A protein surface that mixes charged and oily side chains poses a double problem. A binder must cover the nonpolar groups, yet any charge or hydrogen-bonding group that it shields from water needs a new partner. The target here, a nucleotidyl transferase domain-containing protein from Alphaproteobacteria, presents such a surface to a helical minibinder of 81 residues.

Target sequence: MNSINEAMIFAAGFGKRMLPLTRKTPKPLLKINNKSIITYQIERLIELKFQNILVNGHHLFDELNHQLKIYSPFVKVIYEEEILETGGGLLNSIKQKMFKNLKSPKLLINGDIFWREKKNCPIETIINNWTKKMDLLLVLKEKNNFLGYNGKGDFSLENKNEKISRLLKTTRNNYVFTGLQIINPNILDDSKKKFSLREVFLRSIVKKKIYGFIDNNDWYHISNTDDLKEINKIF

Starting binder sequence: MSEPGRRALSEELLELAASEINDRAGARILFRVAREFAERDDAEEVFDDVERELEEFRARHPGNPAADILLELVRRARRRS

Predicted structure:
Amino acid sequence: MNSINEAMIFAAGFGKRMLPLTRKTPKPLLKINNKSIITYQIERLIELKFQNILVNGHHLFDELNHQLKIYSPFVKVIYEEEILETGGGLLNSIKQKMFKNLKSPKLLINGDIFWREKKNCPIETIINNWTKKMDLLLVLKEKNNFLGYNGKGDFSLENKNEKISRLLKTTRNNYVFTGLQIINPNILDDSKKKFSLREVFLRSIVKKKIYGFIDNNDWYHISNTDDLKEINKIF
Amino acid sequence: MSEPGRRALSEELLELAASEINDRAGARILFRVAREFAERDDAEEVFDDVERELEEFRARHPGNPAADILLELVRRARRRS
């Protein structure tokens, strides 16, 4: 059984495309069916017995910190004085010794992603399929089945017939990173303070150590206020 | 009850009940109750609503201990408020 029980939720973004809602409310605290996006994630992690859940913040940090206090001691909120992006945020938390085991694999969740479970929890699925050969394991959705998504996709698969496949980037990338992943934190380059994990994804493609699986749950792309309104009509 | 008092009760509910509630339905009602106390201002209205919700949960999930555990804790807290 994999012992992945520490997580980080990325919540330091400005959420500018959600204005005016994000003027006074951080994007992860925006609500679906009267429950904040990040609360769905936190409560699912606690239910799965995660021992340490880090949340970074910058924009509207005091409101984020205040609203998440009910989840102490499970959740710790980390202030970032400047935007570090996802890779920088994770590295900062490691350098501050905020994880109980600094070198074990970490579950990472973007604080603004939302999914609706049909049969299986994607967090349980990704944990159960993690192996030590991997640097990264990403949860993917096919772009045409990602509700509200209109982009060009992020990755292609080396073998579409396998449950877990190595990821590629080609001229046609039909799969979208959902924002839920597991990382071996030991692959992080300590030479940069501010960087995106997407840079790490690209390097890991070259090393052939980034993997993904296609999740069959409903995933909702929330990029503007209309997306949020459409989701709330369903719930 | 003050906002800090409601948040303290919510934290107590979550911590105490989480150690004894190990199923998904019980966990969901636990989190819902904790949020009601953390997010709403009218303590008496919250107590009324929470007790009603817990009674309904008990009726729908006979044999699940979550409602009994949470009702005991909530009613005890109500008597102290």

All structures and binding outcomes below are computed rather than measured. Each round mutates the running best binder, initially the starting design, which has no reliably predicted position on the target.

## Round 1: R7E and D41E

R7E and D41E leave the binder about equally good in predicted affinity. Glu7, in helix 1, forms a salt bridge with target Lys69, while Glu41, in a loop, finds no lasting partner. The charge pair comes with no evident net gain, so the starting design stays.

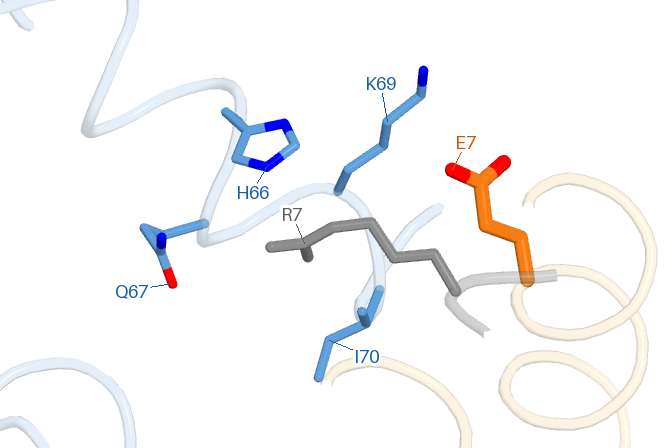
R7E, with the old side chain gray, the new one orange, and target His66, Gln67, Lys69 and Ile70 blue. Throughout, dashed lines are the polar contacts of just the one model drawn; the discussion ignores those that don't recur across predictions.

## Round 2: R24E and F31K

With R24E and F31K present, the binder's hold is expected to loosen. Helix 2 has one charge reversed and an aromatic ring replaced by a flexible, positive side chain. Neither design docks convincingly, so contacts cannot explain the loss.

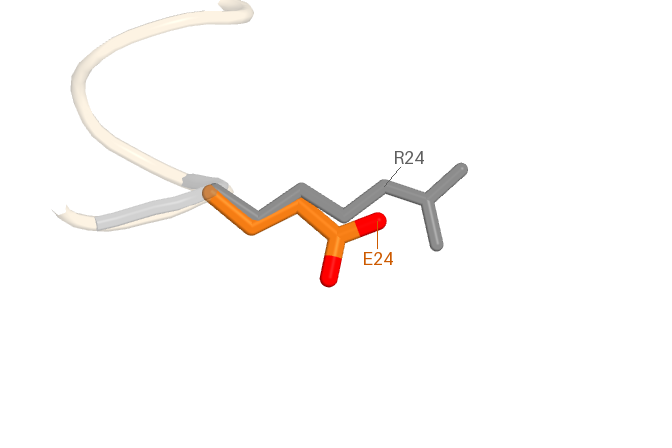
R24E, with the old binder laid onto the new pose and no target residue close enough to draw.

## Round 3: R24Y and F31K

The next pair is R24Y and F31K, and predicted affinity worsens. The binding geometry remains uncertain. Lys31 is common to this round and the last, but so is the removal of Arg24, and either could be responsible.

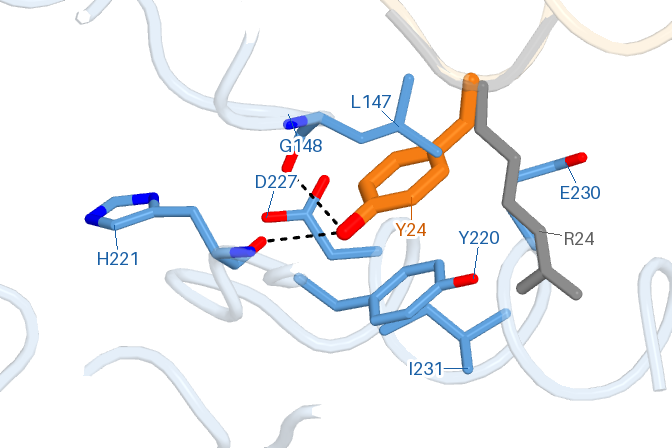
R24Y, with the old binder laid onto the new pose, near target Leu147, Tyr220, His221 and Asp227.

## Round 4: E11D and R35A

For E11D with R35A, the modelled interface is worse than that of the running best. Position 11 in helix 1 keeps its negative charge on a shorter side chain, and helix 2 loses a positive one. No dependable pose shows which matters.

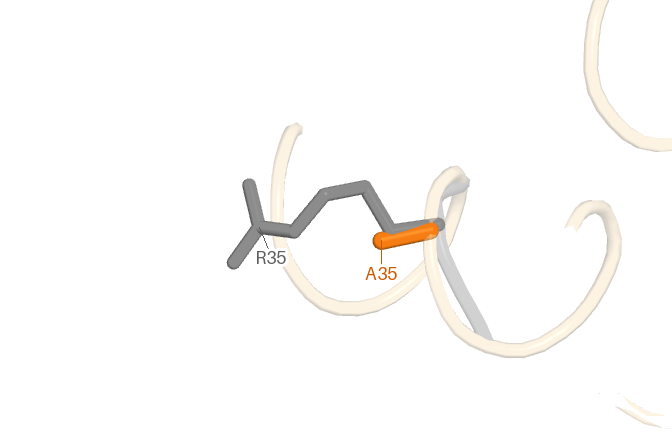
R35A, with the old binder overlaid on the new pose and no target residue in drawing range.

## Round 5: R24A and R35Q

With R24A and R35Q, the binder is predicted to hold the target less firmly. Both helix 2 arginines become neutral, which may forfeit attraction to acidic target residues, although the placement is too uncertain to tell.

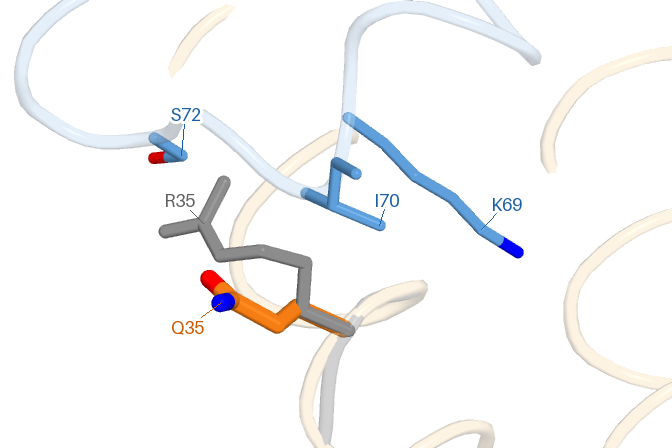
R35Q, with the old binder overlaid on the new pose, near target Lys69, Ile70 and Ser72.

## Round 6: N22V and R24I

N22V and R24I make a weaker predicted binder. Branched hydrocarbons replace a loop amide and the nearby arginine, removing side-chain hydrogen bonding at both positions. The binder still finds no settled position.

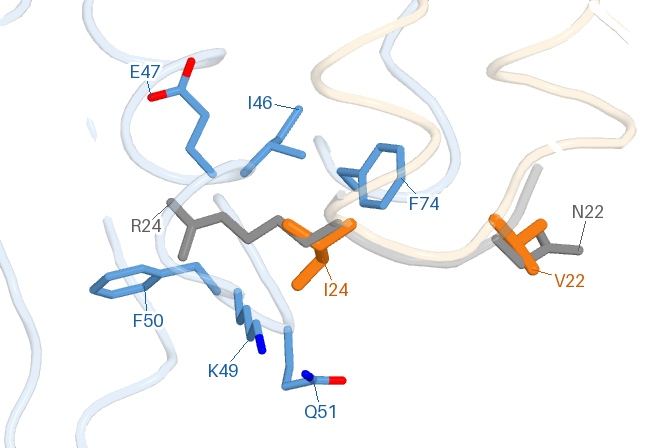
R24I and N22V, with the old binder laid onto the new pose, near target Ile46, Glu47, Lys49 and Phe74.

## Round 7: S10M and F31R

Once S10M and F31R are present, the modelled hold loosens. Helix 1 gains a long nonpolar side chain, and helix 2 again trades its ring for a charge. There are no trustworthy contacts to interpret.

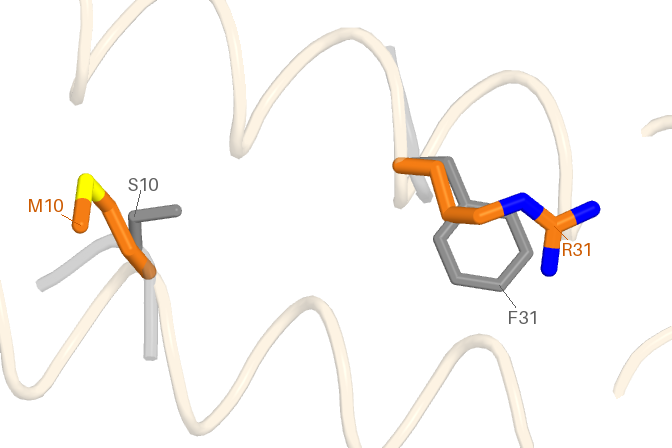
F31R and S10M, with the old binder laid onto the new pose and no target residue near enough to show.

## Round 8: R24K and A38L

R24K is paired with A38L, and computed affinity falls, again without a clear pose. Lysine preserves the positive charge, so either arginine's particular shape matters or leucine is unwelcome at position 38, farther along helix 2.

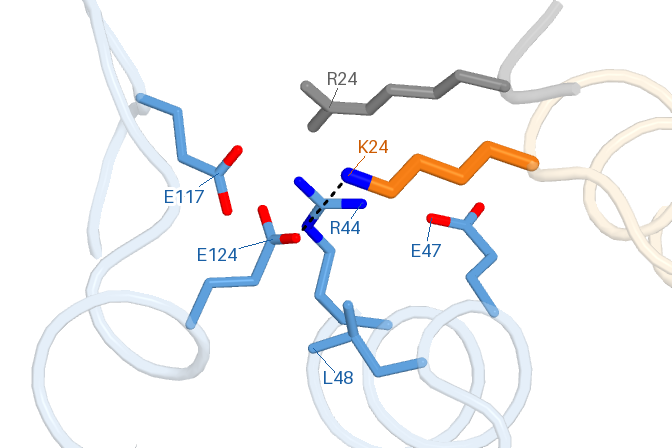
R24K near target Arg44, Glu47, Leu48, Glu117 and Glu124.

## Round 9: E3D and F31Y

For E3D with F31Y, the predicted interface is poorer than that of the running best. Both mutations are conservative, shortening an acid in helix 1 and adding a hydroxyl to the ring. With docking unresolved, the cause remains open.

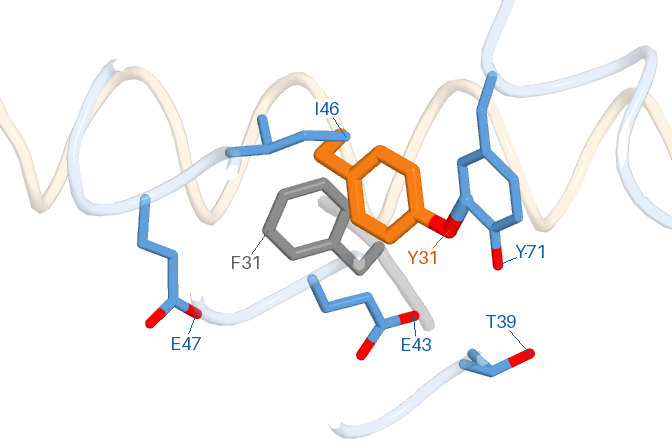
F31Y near target Thr39, Glu43, Ile46, Glu47 and Tyr71.

## Round 10: R24D and A38I

With R24D and A38I, the modelled binder grips less firmly. Aspartate reverses a charge, and both new residues favor helices less than those they replace. Helix 2 might suffer, but no reliable complex supports that inference.

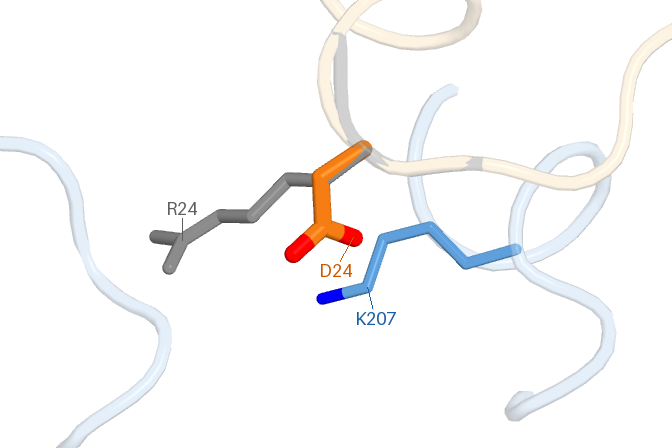
R24D, with the old binder overlaid on the new pose, near target Lys207.

## Round 11: E11N and R28Q

E11N and R28Q yield a far stronger predicted binder. It now adopts a defined pose, with Asn11 grazing target Ile70 and Ser72, while Gln28 in helix 2 makes no persistent contact. A neutral amide is cheaper to shield from water than a carboxylate and can donate hydrogen bonds, which may suit this target loop. That would fit round 4, where position 11 stayed acidic, but neither mutation is tested alone. Both are carried forward.

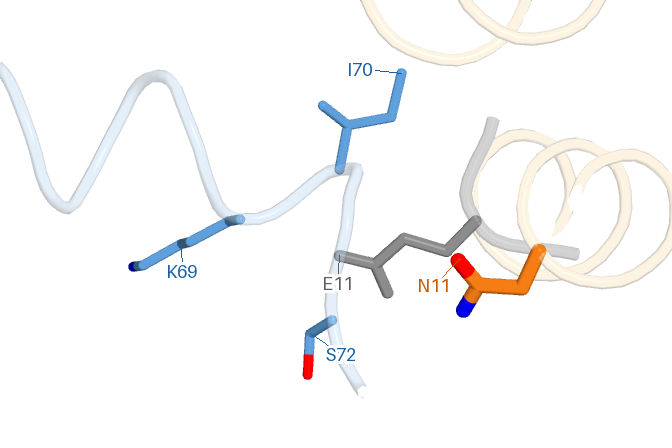
E11N near target Lys69, Ile70 and Ser72.

## Round 12: S19L and I21Y

With S19L and I21Y added, the hold is expected to slacken. Position 19 in helix 1 only brushes target Lys49, before and after. In the adjoining loop, Ile21 has a backbone hydrogen bond to Lys49 that Tyr21 lacks, suggesting that the new side chains shift the loop. The round 11 design stays.

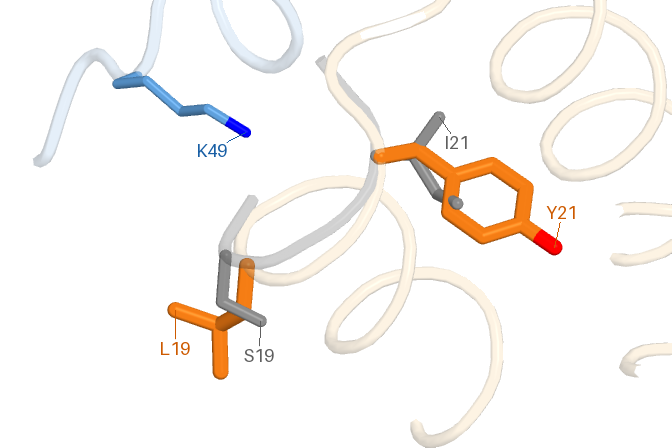
I21Y and S19L near target Lys49.

## Round 13: A17T and I21S

A17T comes with I21S, and predicted affinity declines. Thr17 in helix 1 retains alanine's backbone hydrogen bond to target Lys49, but position 21 loses its own, and a bond from binder Asn22 to that lysine also disappears. Large and small replacements for Ile21 thus accompany a similar loss, consistent with a shape-sensitive loop.

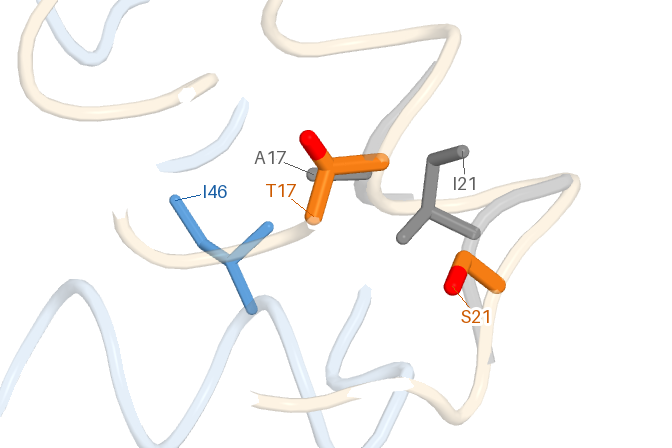
A17T and I21S with target Ile46.

## Round 14: A17M and R24Y

For A17M with R24Y, the computed interface is far worse than that of the running best. Beforehand, binder Ala17 bonds through its backbone to target Lys49, and Arg24 forms salt bridges with target Glu47 and Glu117 while resting against the like-charged Arg44. Afterward, the defined pose is gone. Tyrosine cannot form those bridges, a plausible cause, though methionine's bulk may contribute.

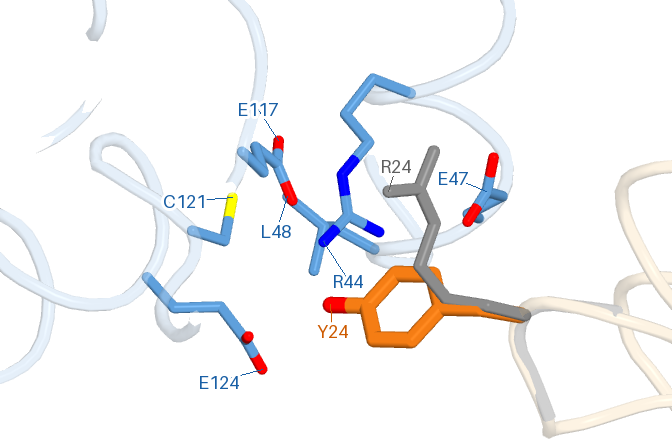
R24Y, with the variant laid onto the earlier design's pose, near target Arg44, Glu47, Glu117 and Glu124.

## Round 15: G5Q and A27L

With G5Q and A27L, the binder is predicted to hold the target far more firmly. Leu27 in helix 2 lies against target Glu47, as alanine did, but offers more nonpolar surface. Position 5 has no steady contact in either form, although replacing glycine may stabilize helix 1.

Elsewhere, binder Glu3 gains a hydrogen bond to target His66, and Arg7 rests on that histidine and bonds to its backbone. Binder Ile21 and Asn22 give up hydrogen bonds to target Lys49, and Arg24 no longer packs against target Arg44. The gain may reflect this wider resettling and cannot be assigned to either mutation. Both are kept.

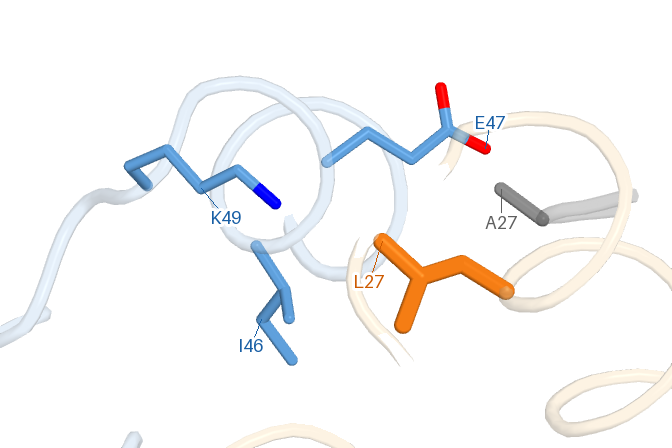
A27L near target Ile46, Glu47 and Lys49.

## Round 16: I29V and A34M

I29V and A34M leave predicted binding about as strong. In helix 2, position 29 stays off the interface, while Met34 reaches target Ile70 and Tyr71, which alanine did not. Binder Leu14 gains contact with target Phe74. Binder Glu3 and Arg7 release target His66, and Arg7 bonds instead to the backbone of Lys69 and Ser72. Gains and losses may cancel, and the pair is not kept.

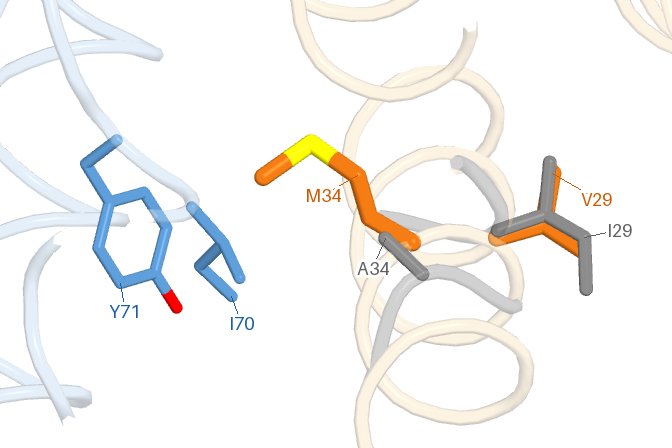
A34M and I29V with target Ile70 and Tyr71.

## Round 17: E45K and R75G

With E45K and R75G present, the expected hold is about unchanged. These positions, in helices 3 and 4, make no sustained target contact before or after, which probably explains the indifference. The running best stands.

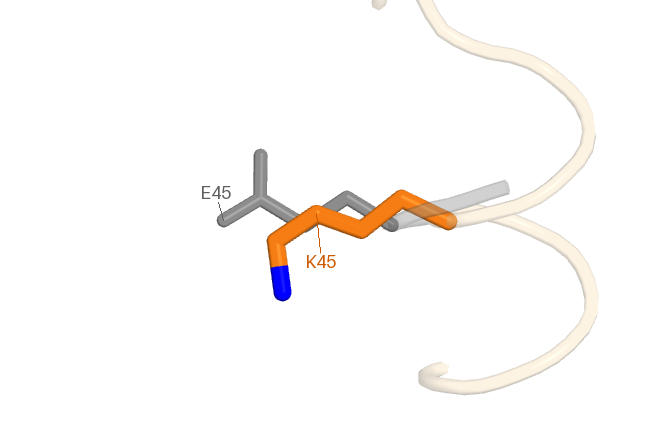
E45K, with no target residue close enough to draw.

## What the target wants

The best design overall comes from round 15 and carries G5Q, E11N, A27L and R28Q. It is predicted to bind far better than the start, through a confidently modelled interface.

Final binder sequence: MSEPQRRALSNELLELAASEINDRAGLQILFRVAREFAERDDAEEVFDDVERELEEFRARHPGNPAADILLELVRRARRRS

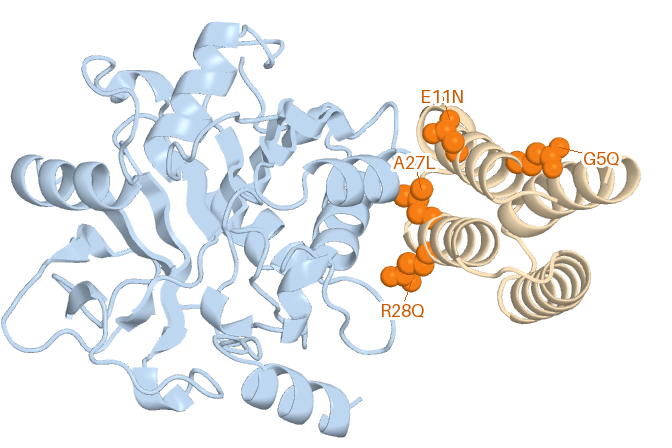
The final complex, with the target pale blue, the binder pale orange, and side chains that differ from the start as orange spheres.

The predictions favor a binder that engages through helices 1 and 2. Helix 1 supplies polar partners: Glu3 bonds to target His66, Arg7 to the backbone of His66 and Gln67, and the neutral Asn11 to the backbone of Ile70 and Ser72. Small or nonpolar side chains cover the oily patch, with binder Ser10, Leu14 and Ala38 on target Ile70, Leu14 also on Tyr71, and Ala17 and Ala18 on Phe74. In the connecting loop, Asn22 makes a backbone hydrogen bond to target Lys49.

On helix 2, the favored arrangement is a hydrophobic center flanked by arginines. Binder Leu27 meets target Glu47, and Phe31 covers Glu43, Ile46 and Glu47. On either side, binder Arg24 pairs with target Glu47 and Glu117, and Arg35 with Glu43, despite the target's nearby positive Arg44 and Lys35.

Because mutations always come in pairs, preferences at single positions remain inferences. Within that limit, the predictions argue against replacing binder Arg24, even with lysine, making Phe31 more polar, neutralizing Arg35, leaving an acid at position 11, enlarging Ala17 or Ala38, and disturbing the loop at Ile21.